User: The target is a carrier domain-containing protein, or possibly one domain of it, and I have a 67-residue minibinder for it.

Target sequence: MTAPLPDALDDLVLRHVAAALGIAPADVDPTGDLAGLGLGSVQVLALLGDLEDALGVDLDPEAVVDNPTPRALAEHLRSVVDVPGTAA

Starting binder: SERRIDFREFVRRLARKRGTRMPPDKSIDALVQIVEEFERKGGPSDDEFFSFYLKLIKLIKDAVDNN

Structure prediction before any mutation:
Amino acid sequence: MTAPLPDALDDLVLRHVAAALGIAPADVDPTGDLAGLGLGSVQVLALLGDLEDALGVDLDPEAVVDNPTPRALAEHLRSVVDVPGTAA
Amino acid sequence: SERRIDFREFVRRLARKRGTRMPPDKSIDALVQIVEEFERKGGPSDDEFFSFYLKLIKLIKDAVDNN
């Protein structure tokens, strides 16, 4: 089984953001702040819950403050999925 | 509405993580109405979004804990 490619998490986040906005994933600016893309606070909370379910992880919703773009969020997810327990 | 469904699911997930029961539907509806009214009236600017977002998380956690 191959580990998810780095861009697979980018694609996952873009698909979920696009679904929340009602647009195609290709139309989501991955460097735009989630608020600036048109997501409200409740939609961001719902987005995080959907990502938790898809990945089987727990996400701290306060982490959106430090990771406010789809690209930054995907990189954060990458670090959560690659928890150092595999590096022991 | 669809927004209430998404908000209710987030509250359920938080209650599960904290080991508490769901808040009453009236409490959830009151929180959703506050958010919707705030957003309808212009809401926070992009600079204020994260401050409001953190306050919203705290309000939800308080509703879960005080249930």
């Amino acid at each position: 089984m191959t580990a998810p490619l780095p861009d697979a998490l980018d694609d996952l986040v873009l698909r979920h953001v696009a679904a929340a906005l009602g647009i195609a994933p290709a139309d989501v600016d991955p460097t735009g702040d989630l608020a600036g893309l048109g997501l409200g606070s409740v939609q961001v909370l719902a987005l995080l819950g959907d990502l938790e379910d898809a990945l089987g992880v727990d996400l701290d919703p306060e982490a959106v403050v430090d990771n406010p773009t789809p690209r930054a969020l995907a990189e954060h997810l990458r670090s959560v999925v690659d928890v150092p327990g595999t590096a022991a | 509405s669809e927004r209430r469904i998404d908000f209710r699911e987030f509250v359920r997930r938080l209650a599960r993580k904290r080991g508490t029961r769901m808040p009453p539907d009236k409490s959830i509806d009151a929180l959703v109405q506050i958010v919707e009214e705030f957003e309808r009236k212009g809401g926070p600017s992009d600079d204020e979004f994260f401050s409001f977002y953190l306050k919203l998380i705290k309000l939800i956690k308080d509703a879960v804990d005080n249930n």

What is the site like?

Expert: It is mostly helical. The target presents hydrophobic Val42, Leu45, Ala46, Pro61 and Val65, along with acidic Asp33, Glu52, Asp53, Asp58 and Glu62. The binder meets them mainly through helices 1 and 3. All structures here, and the effects of all substitutions, are computed predictions rather than measurements.

User: With the starting binder as the running best, what does Phe49Trp do?

Expert: It comes out far behind in the prediction. Phe49, on binder helix 3, rests against target Ala35, Gly40 and Ser41. With the larger tryptophan, the binder cannot be placed reliably, so contacts do not explain the result.

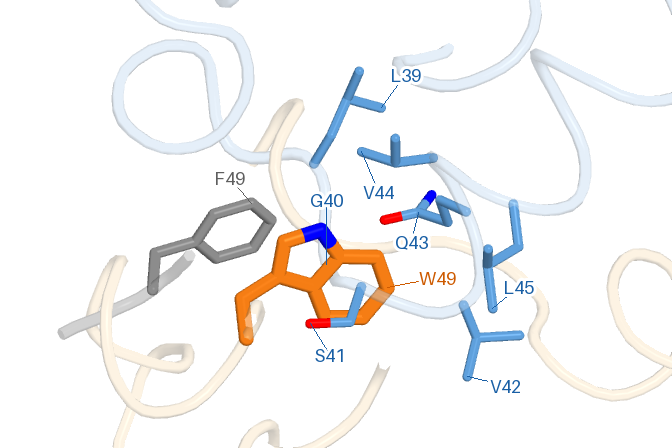
Phe49Trp overlaid on the starting pose near target Leu39 to Leu45, with the old side chain gray, the new one orange and target residues blue. Dashes in these pictures mark polar contacts in a single prediction; the discussion ignores those that don't recur across predictions.

User: What about Ile57Val?

Expert: The modelled interface deteriorates sharply. Ile57, on binder helix 3, touches target Pro61 and Glu62. Valine is a carbon smaller and may not reach as well, though the variant's placement is too uncertain to tell.

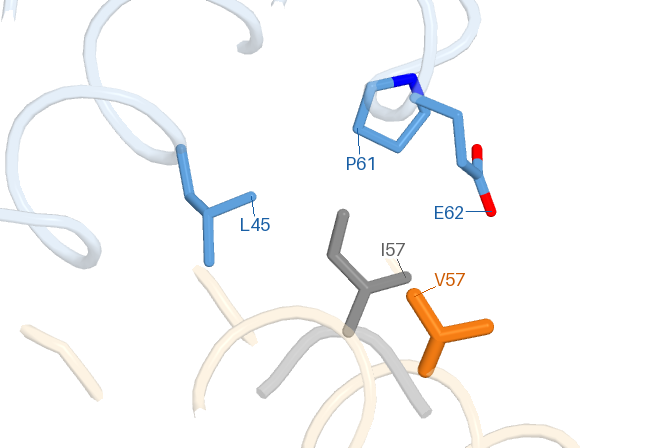
Ile57Val overlaid on the starting pose, beside target Leu45, Pro61 and Glu62.

User: And Ile57Tyr?

Expert: The prediction is about level, so isoleucine stays. Tyrosine keeps target Pro61 and trades Glu62 for Leu45, while binder Lys61 loses its salt bridge to target Glu62. There seems to be room for a larger side chain, without a net benefit.

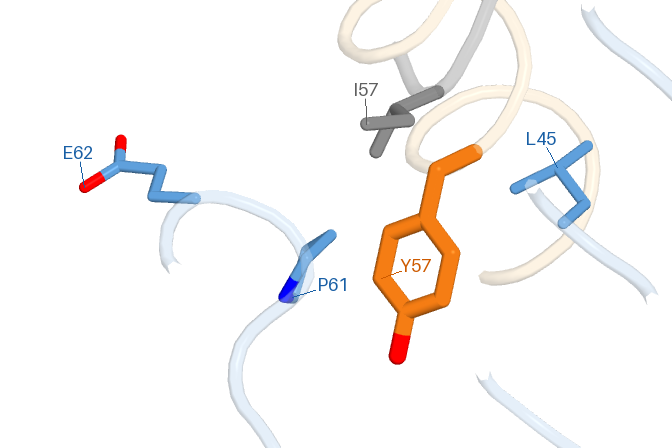
Ile57Tyr with target Leu45, Pro61 and Glu62.

User: How does Lys17Glu fare?

Expert: It is predicted to diminish binding greatly. Lys17, on binder helix 1, forms a salt bridge with target Glu52 and touches Asp58. The variant has no dependable placement, plausibly because those acids repel glutamate.

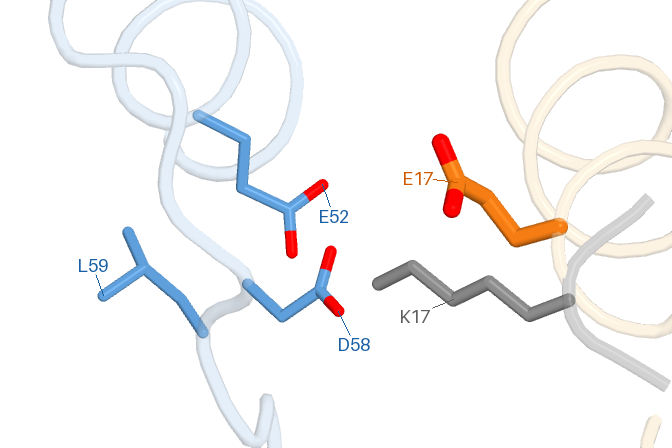
Lys17Glu overlaid on the starting pose, near target Glu52, Asp58 and Leu59.

User: What happens with Phe49Trp/Phe50Leu?

Expert: The pair falls far behind the start. Phe50, on binder helix 3, covers target Val64, Val65 and Pro68, next to the Phe49 contact. The variant's position is unresolved, and since Phe49Trp alone does likewise, the leucine's effect is unclear.

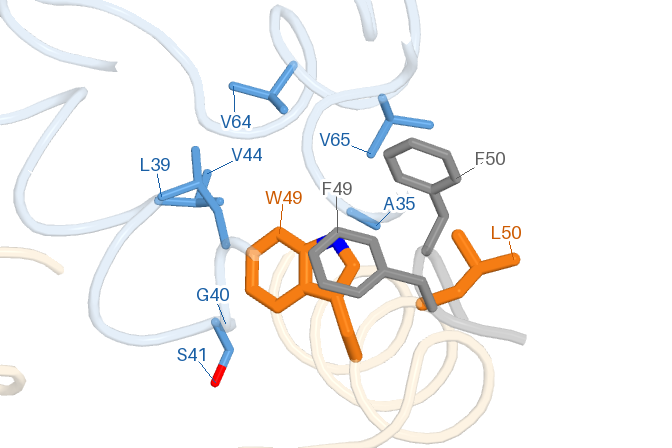
Phe49Trp/Phe50Leu with target Ala35, Gly40, Ser41, Val64 and Val65.

User: And Asp6Leu?

Expert: The modelled interface improves greatly, and this variant becomes the running best. On binder helix 1, leucine touches target Ala46 just as aspartate does. A nonpolar side chain probably suits that methyl group better, and it removes a negative charge facing an acidic target. Elsewhere, binder Glu39 gains a hydrogen bond to the target Ser41 backbone, and binder Asp46 comes close to the like charge of target Asp33.

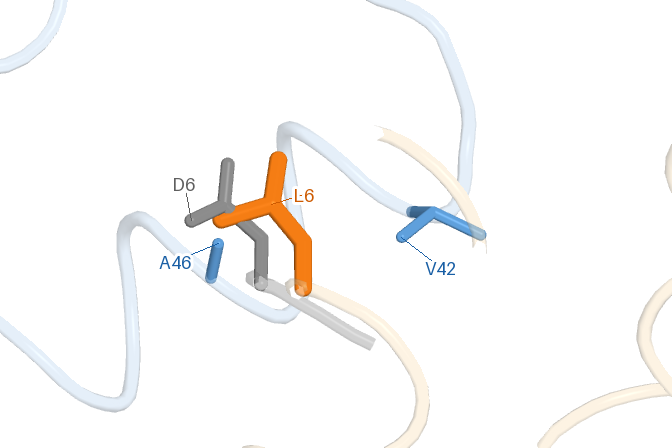
Asp6Leu with target Val42 and Ala46.

User: On that background, what does Phe10Gly/Arg13Glu do?

Expert: Predicted binding drops steeply. On binder helix 1, Phe10 lies against target Leu45 and Pro61, while Arg13 bonds to the target's Gly49 backbone and pairs with its Asp53. The variant cannot be positioned with confidence. Lost packing, a helix loosened by glycine or the reversed charge could each be responsible.

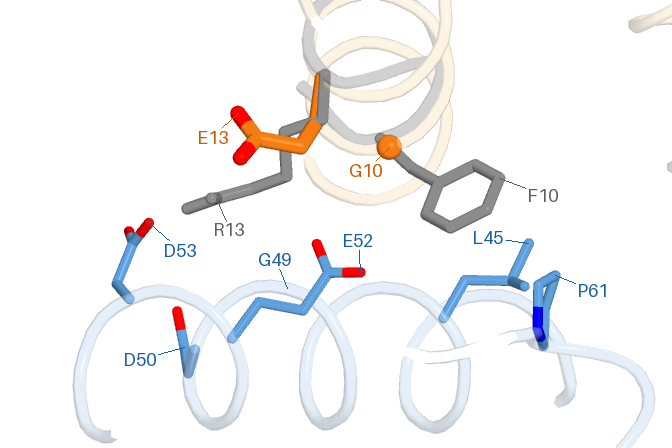
Phe10Gly/Arg13Glu overlaid on the earlier pose, near target Leu45, Gly49, Asp53 and Pro61.

User: What about Phe10Trp/Lys17Phe?

Expert: This comes out far behind the running best. Tryptophan adds contacts with target Leu48, Gly49 and Glu52 and a hydrogen bond to the Leu45 backbone. However, replacing the lysine removes salt bridges to target Glu52 and Asp58, and binder Phe7 and Val35 leave target Val42. The losses may outweigh the gains, but neither substitution is isolated.

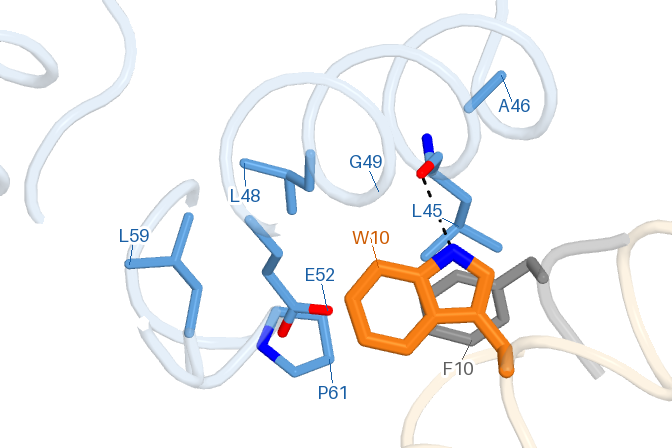
Phe10Trp with target Leu45, Leu48, Gly49, Glu52 and Pro61.

User: And Asp46Arg/Leu54Tyr?

Expert: The prediction hardly moves, and the pair is not kept. On binder helix 3, arginine turns the like-charge encounter with target Asp33 into a salt bridge and reaches Pro68. Tyrosine retains the leucine's contact with target Glu62 but loses Val65. These effects may cancel, or both may be small.

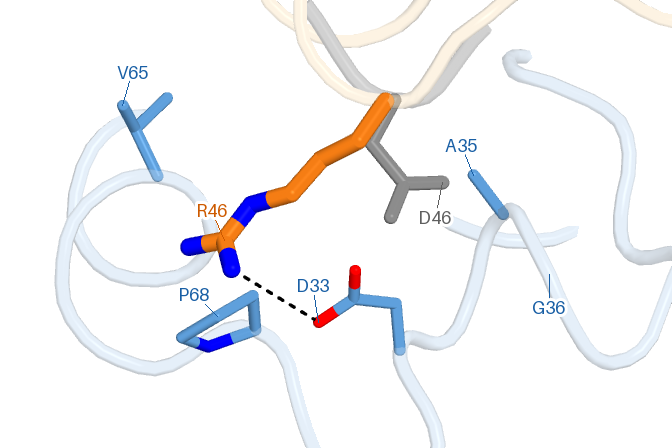
Asp46Arg with target Asp33, Ala35 and Pro68.

User: What does Phe49Trp do with binder Leu6 in place?

Expert: It comes out ahead in the prediction and joins Asp6Leu in the running best. Tryptophan keeps target Ala35, Gly40 and Ser41, adds Val44, and hydrogen-bonds to the Leu39 backbone, which a phenylalanine ring cannot do. Binder Glu39 loses its bond to target Ser41. The same substitution falls far behind in the starting binder, so its benefit seems to depend on Leu6, perhaps because that interface is more settled.

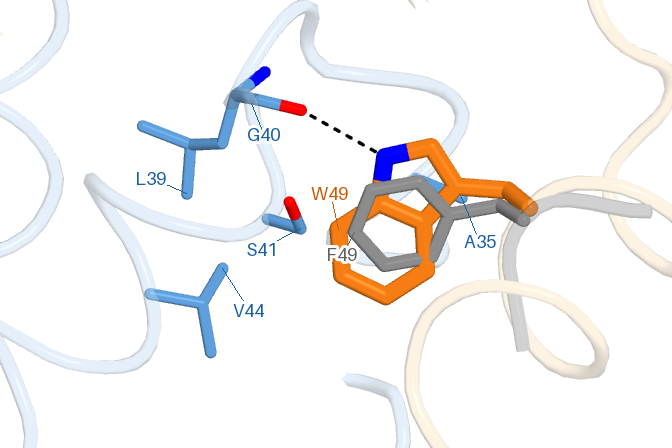
Phe49Trp with target Ala35, Leu39, Gly40, Ser41 and Val44.

User: How about Leu54Lys/Ile57Met?

Expert: The modelled interface deteriorates badly. Lysine still touches target Val65 and methionine still touches target Pro61, but both positions lose target Glu62, and the lysine forms no salt bridge. Flexible side chains may fit this patch less snugly than branched ones, though their separate effects are unknown.

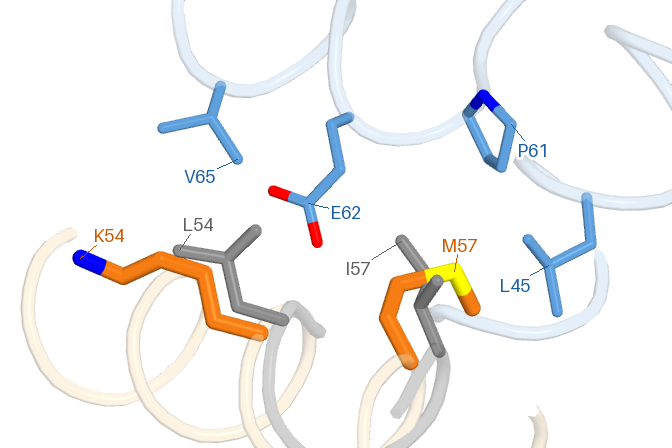
Leu54Lys/Ile57Met with target Leu45, Pro61, Glu62 and Val65.

User: And Phe50Gln?

Expert: A large loss of binding is predicted. The phenylalanine spans target Ala35, Val65 and Pro68, whereas glutamine keeps only Val65. Binder Trp49 also loses its hydrogen bond to target Leu39. New polar contacts from binder Arg13 and Glu39 apparently cannot make up for a ring covering this nonpolar patch.

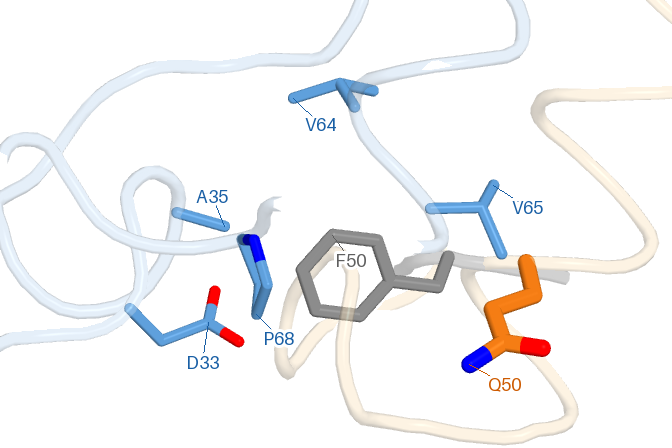
Phe50Gln with target Ala35, Val64, Val65 and Pro68.

User: What does Phe10Tyr/Val35Ala do?

Expert: It lands far behind the running best. Tyrosine holds target Leu45 but loses Pro61. On binder helix 2, Val35 sits against target Val42, which alanine only grazes. Either the added hydroxyl or the thinner packing could account for the drop.

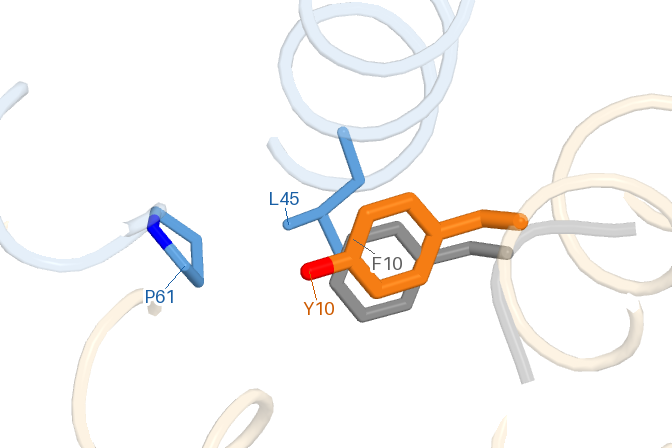
Phe10Tyr with target Leu45 and Pro61.

User: What about Phe10Ile?

Expert: The modelled interface deteriorates greatly. Isoleucine keeps target Leu45 and exchanges Pro61 for Val42 and Ala46. Binder Arg3 leaves target Val42, while binder Arg13 moves its backbone hydrogen bond from target Gly49 to Ala46 and gains a salt bridge to Asp50. This mix of gains and losses does not readily explain so large a drop.

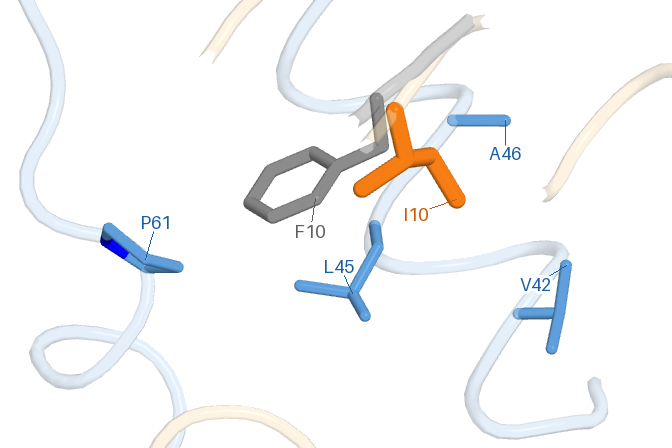
Phe10Ile with target Val42, Leu45, Ala46 and Pro61.

User: And Arg3Ile/Lys61Met?

Expert: Predicted binding is essentially unchanged, and the running best stays. On binder helix 1, isoleucine only brushes target Val42, which the arginine rests against. On helix 3, methionine gives up the salt bridge to target Glu62 and scarcely reaches Pro61. Neither original contact seems essential.

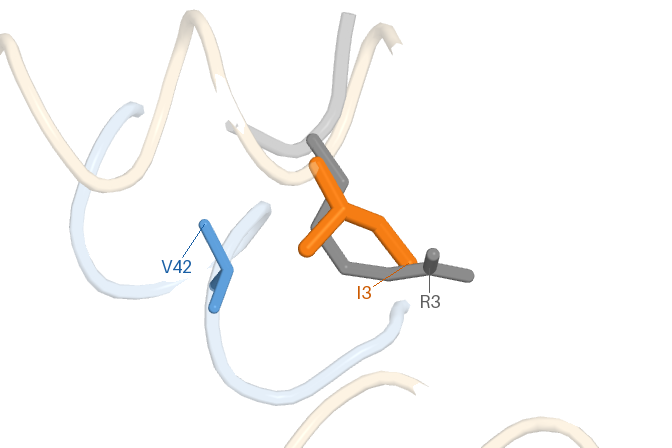
Arg3Ile with target Val42.

User: How does Phe7Leu/Phe10Ile fare?

Expert: It is predicted to boost binding and becomes the running best. On binder helix 1, Leu7 keeps the contact with target Val42, and Ile10 again covers target Val42, Leu45 and Ala46. Binder Leu6 now also reaches target Val42 and Gln43, while binder Arg13 gains a salt bridge to target Asp50 and loses its bond to Gly49.

Since Phe10Ile alone falls far behind on the same background, Phe7Leu makes the difference here. Removing the neighbouring ring may let the aliphatic side chains settle together around target Val42. What Phe7Leu does alone is unknown.

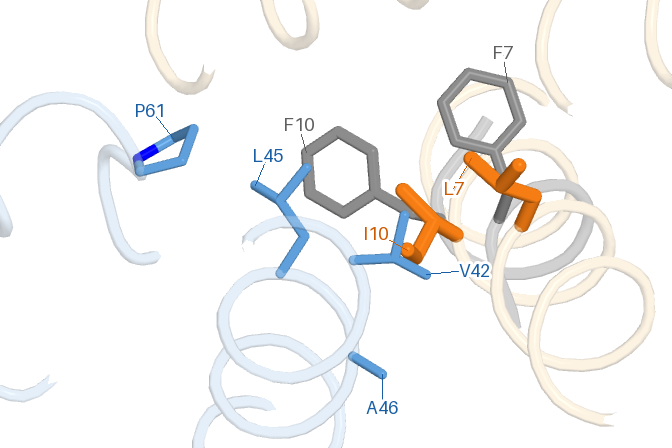
Phe7Leu/Phe10Ile with target Val42, Leu45, Ala46 and Pro61.

User: From there, what does Tyr53Val do?

Expert: It comes out behind in the prediction. Tyr53, on binder helix 3, touches target Ser41, Val44, Leu45, Pro61 and Val64 and hydrogen-bonds to the Pro61 backbone. Valine touches only target Ser41 and Val65, and is probably too short to fill that space.

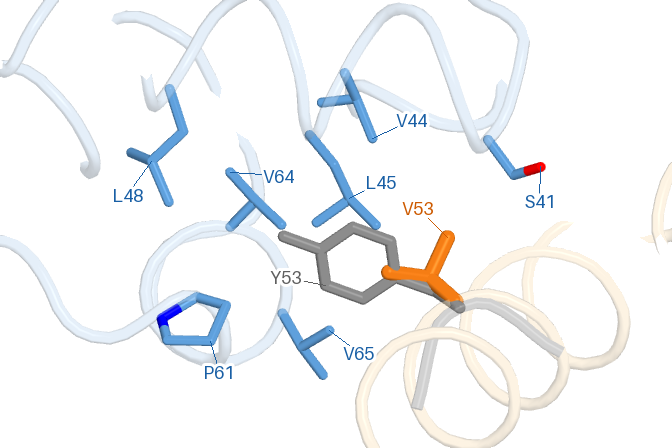
Tyr53Val with target Ser41, Val44, Leu45, Pro61, Val64 and Val65.

User: And Tyr53Asn?

Expert: The modelled interface deteriorates severely. Asparagine touches and hydrogen-bonds to target Ser41 but loses the tyrosine's other partners. The drop is larger than with valine, suggesting that a short polar group suits this hydrophobic spot even less than a short nonpolar one.

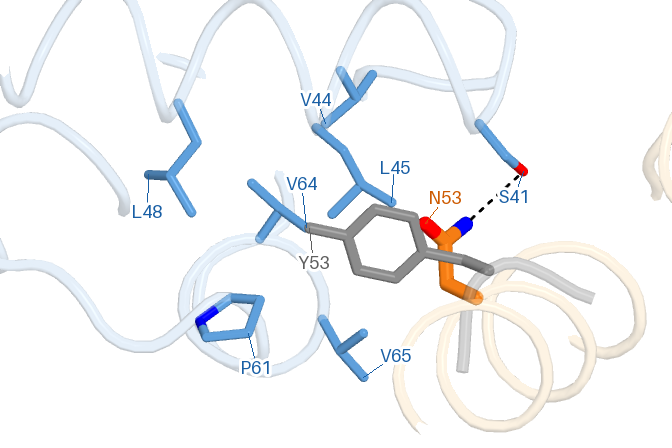
Tyr53Asn with target Ser41, Val44, Leu45, Pro61 and Val64.

User: What about Leu6Ile/Tyr53Ala?

Expert: It falls far behind, with no trustworthy placement. Alanine removes the tyrosine's ring and hydroxyl, a likely cost given the other variants there. Isoleucine might also disturb the leucine's fit against target Val42, Gln43 and Ala46, but the effects cannot be separated.

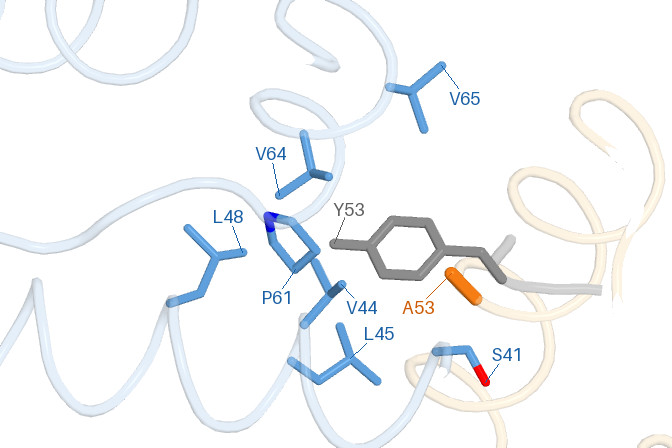
Tyr53Ala with target Ser41, Val44, Leu45, Pro61 and Val64.

User: Which design ranks highest overall?

Expert: The variant carrying Asp6Leu/Phe7Leu/Phe10Ile/Phe49Trp, which has a confidently modelled interface and comes out far ahead of the start.

Its sequence: SERRILLREIVRRLARKRGTRMPPDKSIDALVQIVEEFERKGGPSDDEWFSFYLKLIKLIKDAVDNN

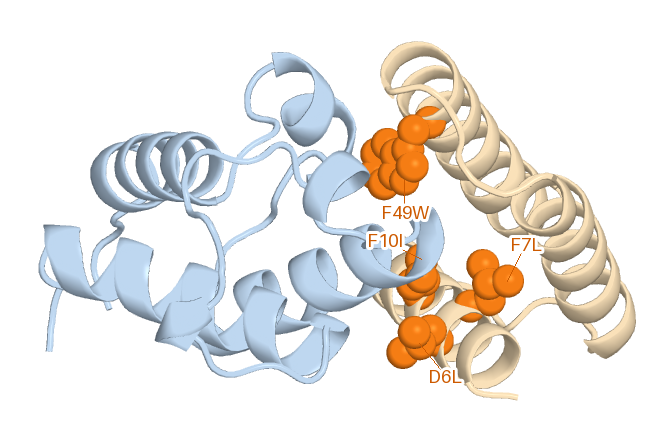
The whole final complex, with the target pale blue, the binder pale orange and the Asp6Leu/Phe7Leu/Phe10Ile/Phe49Trp side chains as orange spheres.

User: What does this target want from a binder?

Expert: The predictions favor a closely fitted hydrophobic centre with positive charge beside it. On binder helix 1, that means Leu6, Leu7 and Ile10 together over target Val42, Leu45 and Ala46, supported by binder Val35. Binder Arg13 and Lys17 face the target's Asp50, Glu52, Asp53 and Asp58, with the evidence for charge clearest at Lys17.

On binder helix 3, they favor aromatic side chains. Trp49 and Tyr53 combine packing with hydrogen bonds to the target backbone, and Phe50 covers target Val65 and Pro68. Binder Leu54 and Ile57 extend the nonpolar surface, with tyrosine tolerated at 57 in the starting design. Binder positions 3 and 61 appear more forgiving.

The predictions argue against acidic residues at binder positions 6 and 17, glutamine at 50, and smaller side chains at 53 or 57. They also favor judging substitutions in context: Trp49 comes out ahead only with Leu6 present, and Ile10 only alongside Leu7.